A binder to this site on a glutaredoxin from Actinomycetes had to solve a mixed chemical problem. The surface combined aliphatic and aromatic side chains, which favor being covered, with basic residues and polar backbone groups, which need partners if they are taken out of water. The task was to bury the first kind without stranding the second.

Target sequence: MTAAHDTEPVRITVVDAPGCHFCEDAHEALAAMVRAGHRLEVRTIGVGSSEGRALVQRHRAALSPLVLVDGAFFSHGRLPKGKLLQLLESRPSAPAHATTAEA

Starting antibody Fv: VH: EVQLVESGGGLVQPGGSLRLSCAASGFTLSSSYMHWVRQAPGKGLEWVGAIIASFGLTNYADSVKGRFTISADTSKNTAYLQMNSLRAEDTAVYYCARLDIDGDTPYFAYWGQGTLVTVSS VL: DIQMTQSPSSLSASVGDRVTITCRASQVVDYYLAWYQQKPGKAPKLLIYAADNLHSGVPSRFSGSGSGTDFTLTISSLQPEDFATYYCQQTRRLPFTFGQGTKVEIK

Co-folded model of the target and the binder:
């Protein structure tokens, strides 16, 4: 099953906080990317949990939400949608068929 | 107009304590991020610490952990830096600065004018 | 912690000169880099954020470039009011560390 690497969804971790407008914006943006055909596996972790606190401390984040892509720091604060889309399109496993469906 | 005014600096002996204030006006402190930065005489800028309100956490430079505490009183729109067990190397001008954000990019556009702390026998 | 190293530590220049200051991070900071100007007895003043974005009200002779670990601040034609100390700062992760500063002096 070596083909699974080429189609494996991108793992997105969002560490969010209560009453966080940037967190709401991030979840809306990620949902829109999934609807547009991007293969994302989004996991949400509350900062109040032991795992959420550990991630914030490990990555030295200064703003909510903290966003990780495949376990690596991606952003903190307002999710930079263009930066994320560019990263997704540059990956070897990005699905090419989504582009032809738009034509 | 956004303004930040530090106060509470002065001369203190080693081992002593001092509490600095950062009075904010032109914005609401409870919806903002306040950081402390210091500068020893003739030296560069050193980040000291911050309260990260969205995560309910504080973070401090290793040089001050366990000795300094950052807090805020939102009813007075004022942030505080409590400094305990002071050492000669803590001698510096202390600034408060507001963290601003453009997208995911933090930066410090607004600074107070600073307050001098001198730790000397 | 991410260490920020500026070069040079000081320089002498004349009005009208092109001045270049470099900043290197010990780890990748992407574009999370700001430049500040500081005059004696004054608080730092923001010049550049996100590596290359000019802050509002800053003269266009100031520019920033670079990404990742290597960054440059350029003053295209030095003016009398530009004699100051300049600092870079990374804002990718806490602590938000500064470079040691570059003093620009009159030749």

None of these antibodies was made or assayed, so every structure and every effect on binding described here is a computed prediction. HC and LC mark residues of the heavy and light chains, numbered sequentially along each chain rather than by an antibody scheme. Each round was compared with the reference, the best design up to that point.

## Round 1: LC F96Y

LC F96, in CDR-L3, rested against target A62 and was replaced with tyrosine. Predicted binding was much weaker, and the variant could not be placed reliably on the target. Tyrosine adds only a hydroxyl, which may have lacked room or a hydrogen-bond partner beside the small, nonpolar alanine.

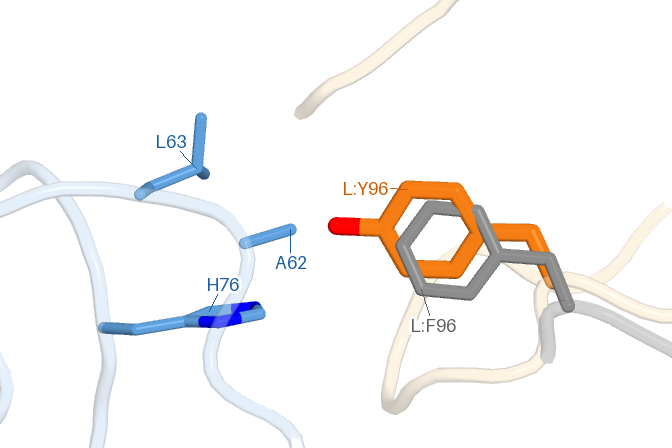
LC F96Y near target A62, L63 and H76, with the old side chain in gray, the new one in orange and target residues in blue. Throughout, dashed lines are the polar contacts of just the one model drawn; a bond that most other predictions lack is treated as absent in the text.

## Round 2: LC Y32V/L94Q

LC Y32, in CDR-L1, only grazed target F73, F74, S75 and K83. LC L94, in CDR-L3, lay against target A62 and hydrogen-bonded to target R60 through its backbone.

Together, the replacements made predicted binding much weaker and left the pose uncertain. Removing an aromatic ring and making a nonpolar contact polar could each have been costly, but their effects could not be separated.

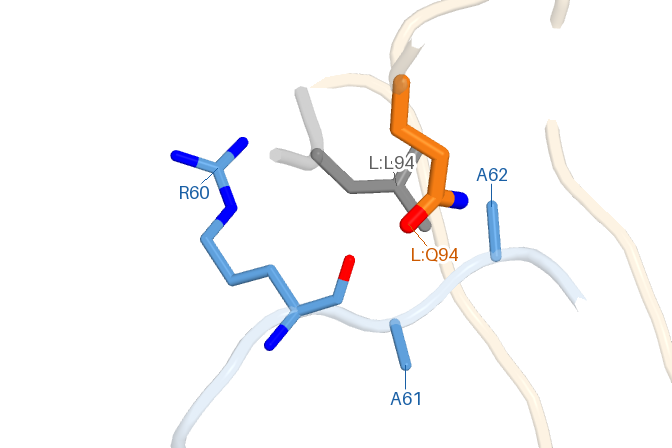
LC L94Q with target R60, A61 and A62.

## Round 3: LC L94E

Here LC L94 alone was changed, putting glutamate where leucine had met target A62 and bonded through its backbone to target R60. The outcome was far weaker predicted binding, with no dependable complex.

An acid near an arginine can look attractive, but the leucine side chain had been covering an alanine. Burying a carboxylate there probably cost more than any attraction could repay.

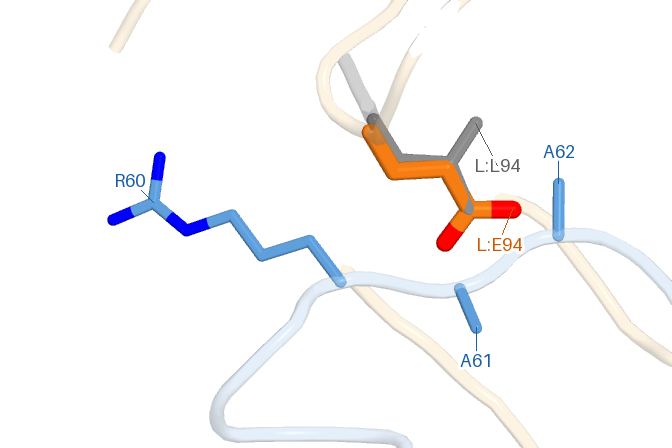
LC L94E beside target R60, A61 and A62.

## Round 4: HC I52L

HC I52, in CDR-H2, contacted target A62 and was exchanged for its isomer, leucine. Predicted binding weakened, and the binding geometry became uncertain. The two residues are similarly hydrophobic, so shape was the likely issue: isoleucine branches closer to the backbone and fills a different space.

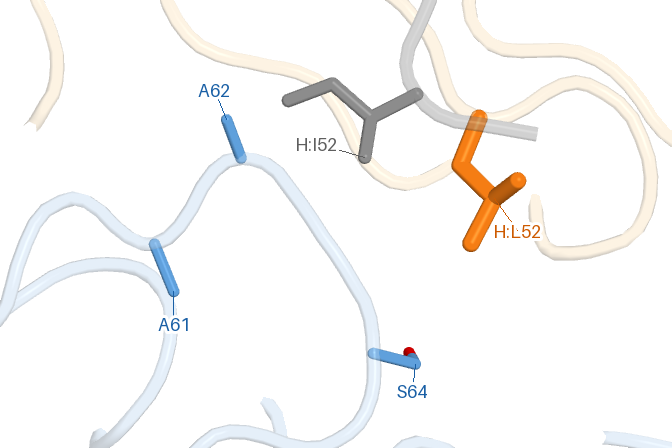
HC I52L with target A61, A62 and S64.

## Round 5: LC D30S

LC D30, in CDR-L1, formed a salt bridge with target K83. With serine in its place, predicted binding was far weaker and no trustworthy pose emerged. Serine can hydrogen-bond but carries no charge, so the loop had probably lost a useful attraction to the lysine.

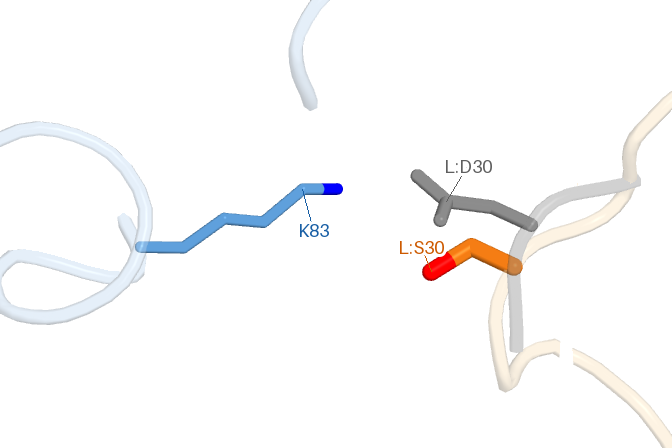
LC D30S and target K83.

## Round 6: LC R92F

This replacement put phenylalanine at LC R92, a CDR-L3 residue that leaned on target F73. Binding was predicted to be weaker.

LC F92 made a backbone hydrogen bond to target H76 but did not pack against target F73. Its neighbor LC R93 took up that contact and lost its hold on target R58 and R60, while HC Y33 and HC Y60 gained contacts with target A62 and R60, respectively. The new ring seemed to have rearranged the interface without finding an aromatic partner.

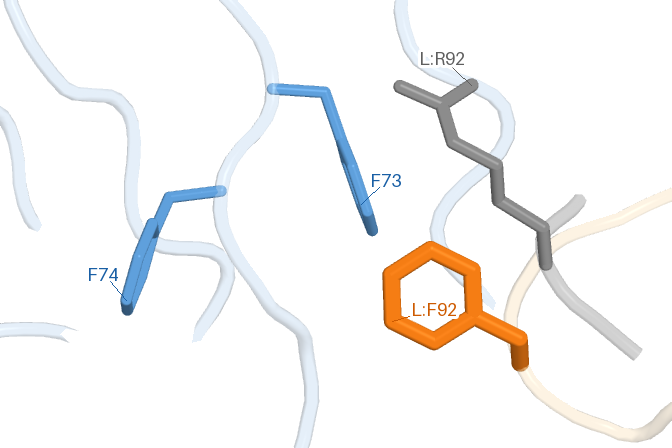
LC R92F near target F73 and F74.

## Round 7: HC P106L with LC L94E

HC P106, in CDR-H3, sat against target L63, while LC L94 touched target R60 and A62. The double replacement gave much weaker predicted binding and an unresolved pose. LC L94E had done the same alone, so this round revealed little about the proline.

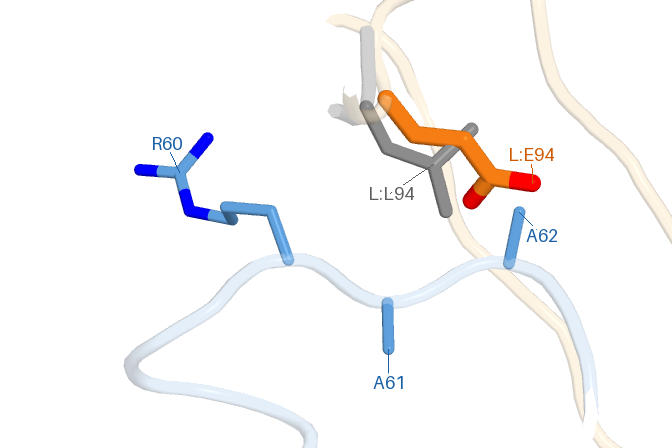
LC L94E overlaid on the reference pose, with target R60, A61 and A62.

## Round 8: LC P95E/F96Y

In CDR-L3, LC P95 just brushed target R60, and LC F96 contacted target A62. Predicted binding again became much weaker, without a credible placement of the antibody. Losing the proline may have loosened the loop, but LC F96Y had already been damaging by itself.

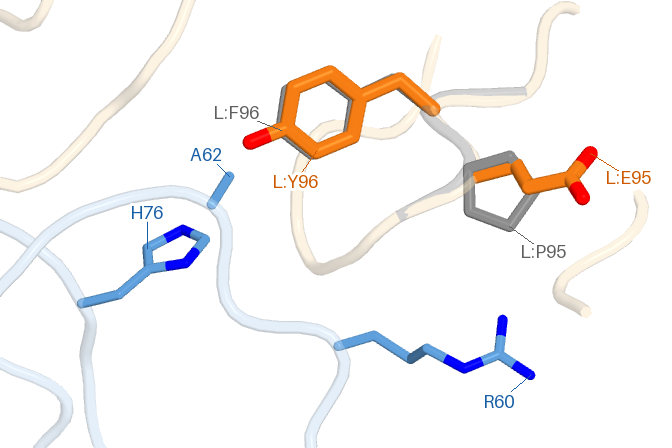
LC P95E/F96Y overlaid on the reference pose, with target R60, A62 and H76.

## Round 9: HC Y33E/F55N

HC Y33, in CDR-H1, touched target L63, and HC F55, in CDR-H2, spread across target V47, V56, L63 and S64. Replacing both made predicted binding far weaker, and no reliable structure of the complex resulted. Smaller, polar side chains were probably poor covers for this largely hydrophobic patch, although neither replacement was examined alone.

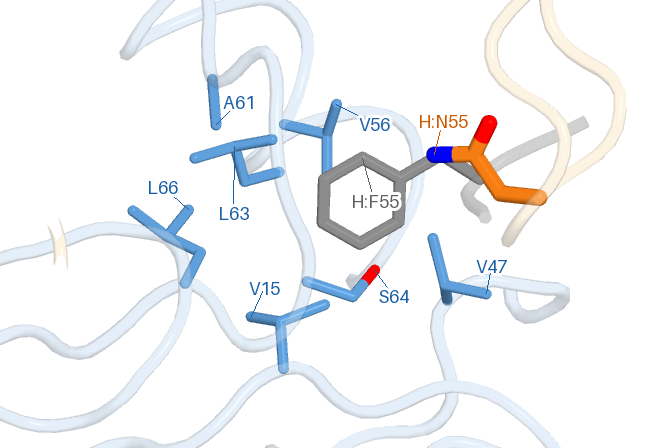
HC F55N among target V15, V47, V56, A61, L63, S64 and L66.

## Round 10: HC S54D

HC S54, in CDR-H2, hydrogen-bonded to target S64. Aspartate at this position led to much weaker predicted binding and a doubtful pose. Serine can both donate and accept a hydrogen bond, whereas charged aspartate only accepts. The larger, charged group may also have fitted badly beside target L63.

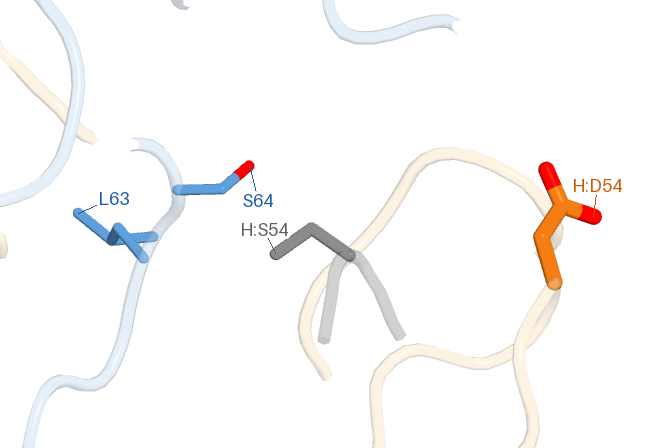
HC S54D overlaid on the reference pose, with target L63 and S64.

## Round 11: HC T58I

HC T58, in CDR-H2, had no persistent contact with the target and was changed to isoleucine. Predicted binding was much stronger, and this design became the reference.

HC I58 made no lasting contact either, though nearby HC S54 gained a hydrogen bond to the backbone of target S64. The replacement may have helped settle the loop, but the contacts did not explain so large an effect.

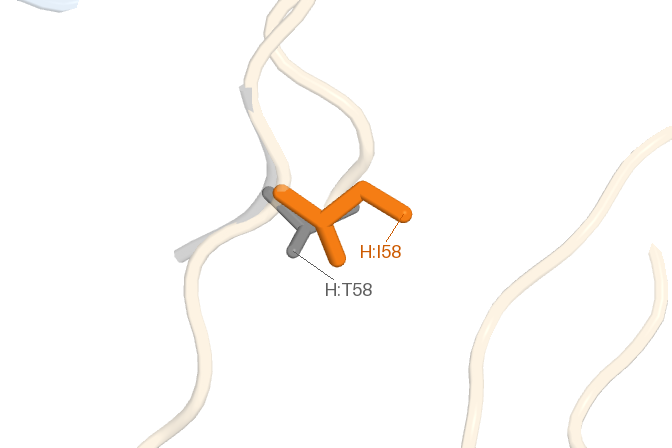
HC T58I, with no target residue close enough to be drawn.

## Round 12: HC L57Y

In the new reference, HC L57 of CDR-H2 lay against target R53 and V56. Tyrosine here strengthened predicted binding and was carried forward alongside HC T58I.

HC Y57 gave up target R53, kept target V56 and hydrogen-bonded to the backbone of target A61. HC F55 also gained contacts with target A61 and L66. Tyrosine probably suited this spot because its ring could cover the valine while it also satisfied a polar backbone group.

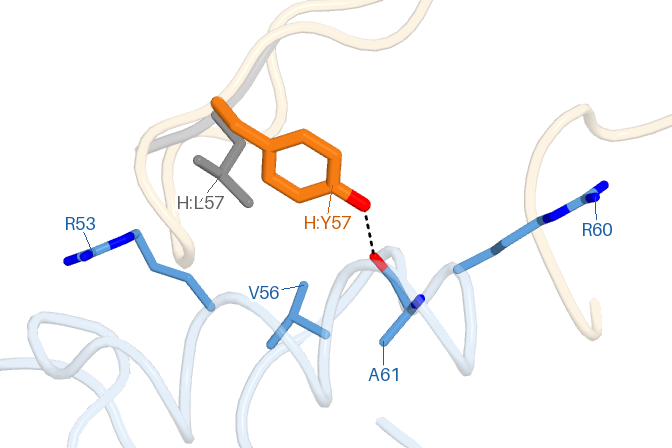
HC L57Y with target R53, V56, R60 and A61.

## Round 13: LC Y32I

By now LC Y32 was packed against target F73 and H76. Changing it to isoleucine made predicted binding much weaker.

LC I32 had no stable target contact. LC Y31 lost target K83, and HC F55 and HC D104 lost target L66 and P80, respectively. CDR-L3 gained backbone hydrogen bonds, but LC R92 came close to the like-charged target K83. As may also have happened with valine in round 2, a short, branched side chain apparently could not replace the ring's reach and flat face.

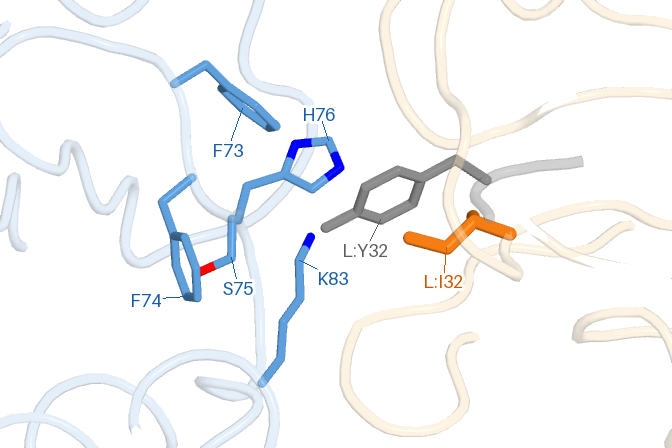
LC Y32I near target F73, F74, S75, H76 and K83.

## Round 14: HC I101V with LC Y31D

HC I101, in CDR-H3, contacted target L63, and LC Y31, in CDR-L1, rested against target K83. With both replaced, predicted binding was stronger, and the pair joined the reference.

HC V101 touched target F22 as well as L63, and LC D31 formed a salt bridge with target K83. HC S54 packed against target L63 and S64, and HC F55 traded target P65 and L66 for A62, while HC G103 lost a backbone hydrogen bond to target R78. Better nonpolar fit and charge pairing were both plausible causes, so neither replacement could take the credit alone.

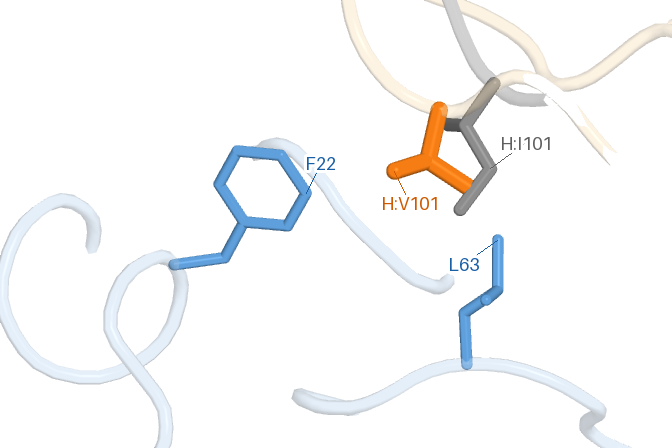
HC I101V with target F22 and L63.

## Round 15: LC T91Q

LC T91, in CDR-L3, used its backbone to hydrogen-bond to target H76. Weaker predicted binding followed its replacement with glutamine.

That bond survived, but the heavy-chain contacts shifted. HC Y33 gained contacts with target A62 and S64, while HC S54 lost its packing on target L63 and S64 and its bond to the latter's backbone. The longer side chain may have disturbed how the two chains sat together on the target.

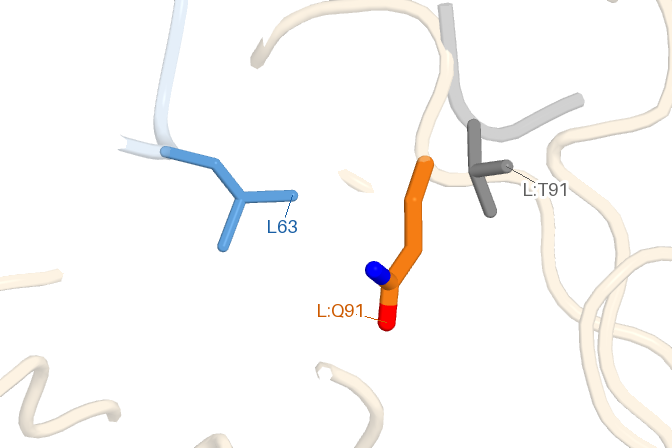
LC T91Q and target L63.

## Round 16: LC Y32F

LC Y32 now packed against target F73 and H76 and hydrogen-bonded to the backbone of target H76. Removing its hydroxyl left predicted binding essentially unchanged, and the reference kept tyrosine.

LC F32 lost the hydrogen bond but contacted target F73, S75 and H76. HC D104 and LC D31 added packing against target P80 and K83, respectively. Read alongside the aliphatic replacements, this suggested that the ring mattered more than the hydroxyl.

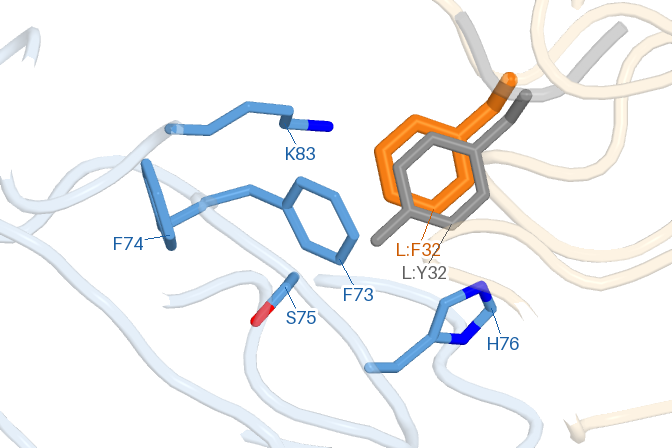
LC Y32F with target F73, F74, S75, H76 and K83.

## What the predictions favored

The best design came from round 14 and carried HC L57Y/T58I/I101V and LC Y31D. Its interface was modelled with confidence, and its predicted binding was much stronger than that of the starting antibody.

Final Fv: VH: EVQLVESGGGLVQPGGSLRLSCAASGFTLSSSYMHWVRQAPGKGLEWVGAIIASFGYINYADSVKGRFTISADTSKNTAYLQMNSLRAEDTAVYYCARLDVDGDTPYFAYWGQGTLVTVSS VL: DIQMTQSPSSLSASVGDRVTITCRASQVVDDYLAWYQQKPGKAPKLLIYAADNLHSGVPSRFSGSGSGTDFTLTISSLQPEDFATYYCQQTRRLPFTFGQGTKVEIK

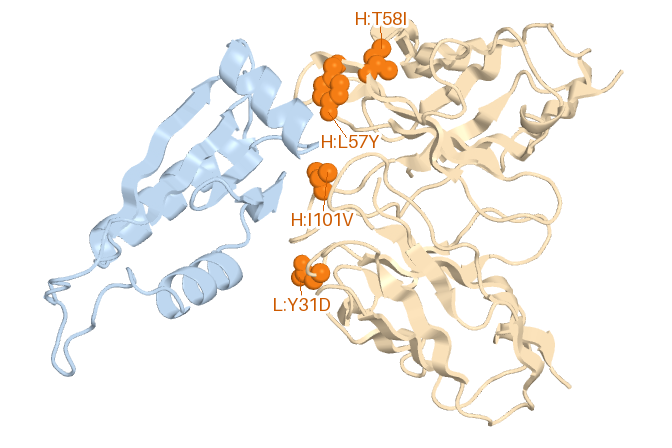
The final complex, with the target in pale blue, the binder in pale orange and side chains that differ from the start as orange spheres.

The predictions favored close nonpolar cover of target A62 and L63. HC I52, LC L94 and LC F96 met the alanine, while HC Y33, L99, V101 and P106 surrounded the leucine. Aromatic HC F55 and Y57 covered target V56, and small, neutral HC S54 bonded to target S64. Behind these contacts, isoleucine was preferred at HC 58 for reasons that remained unclear.

On the light chain, the models favored an aromatic ring at LC 32 against target F73 and H76, and an acid in CDR-L1 facing target K83, supplied at first by LC D30 and finally by LC D31. LC T91, R92 and L94 anchored CDR-L3 through backbone hydrogen bonds to target H76 and R60, and LC D1 paired with that arginine. The changes to avoid were added charge or polarity around target A62 to S64, loss of the ring at LC 32, removal of the acid facing target K83, and the reshaped side chains tried at HC 52, LC 91 and LC 92.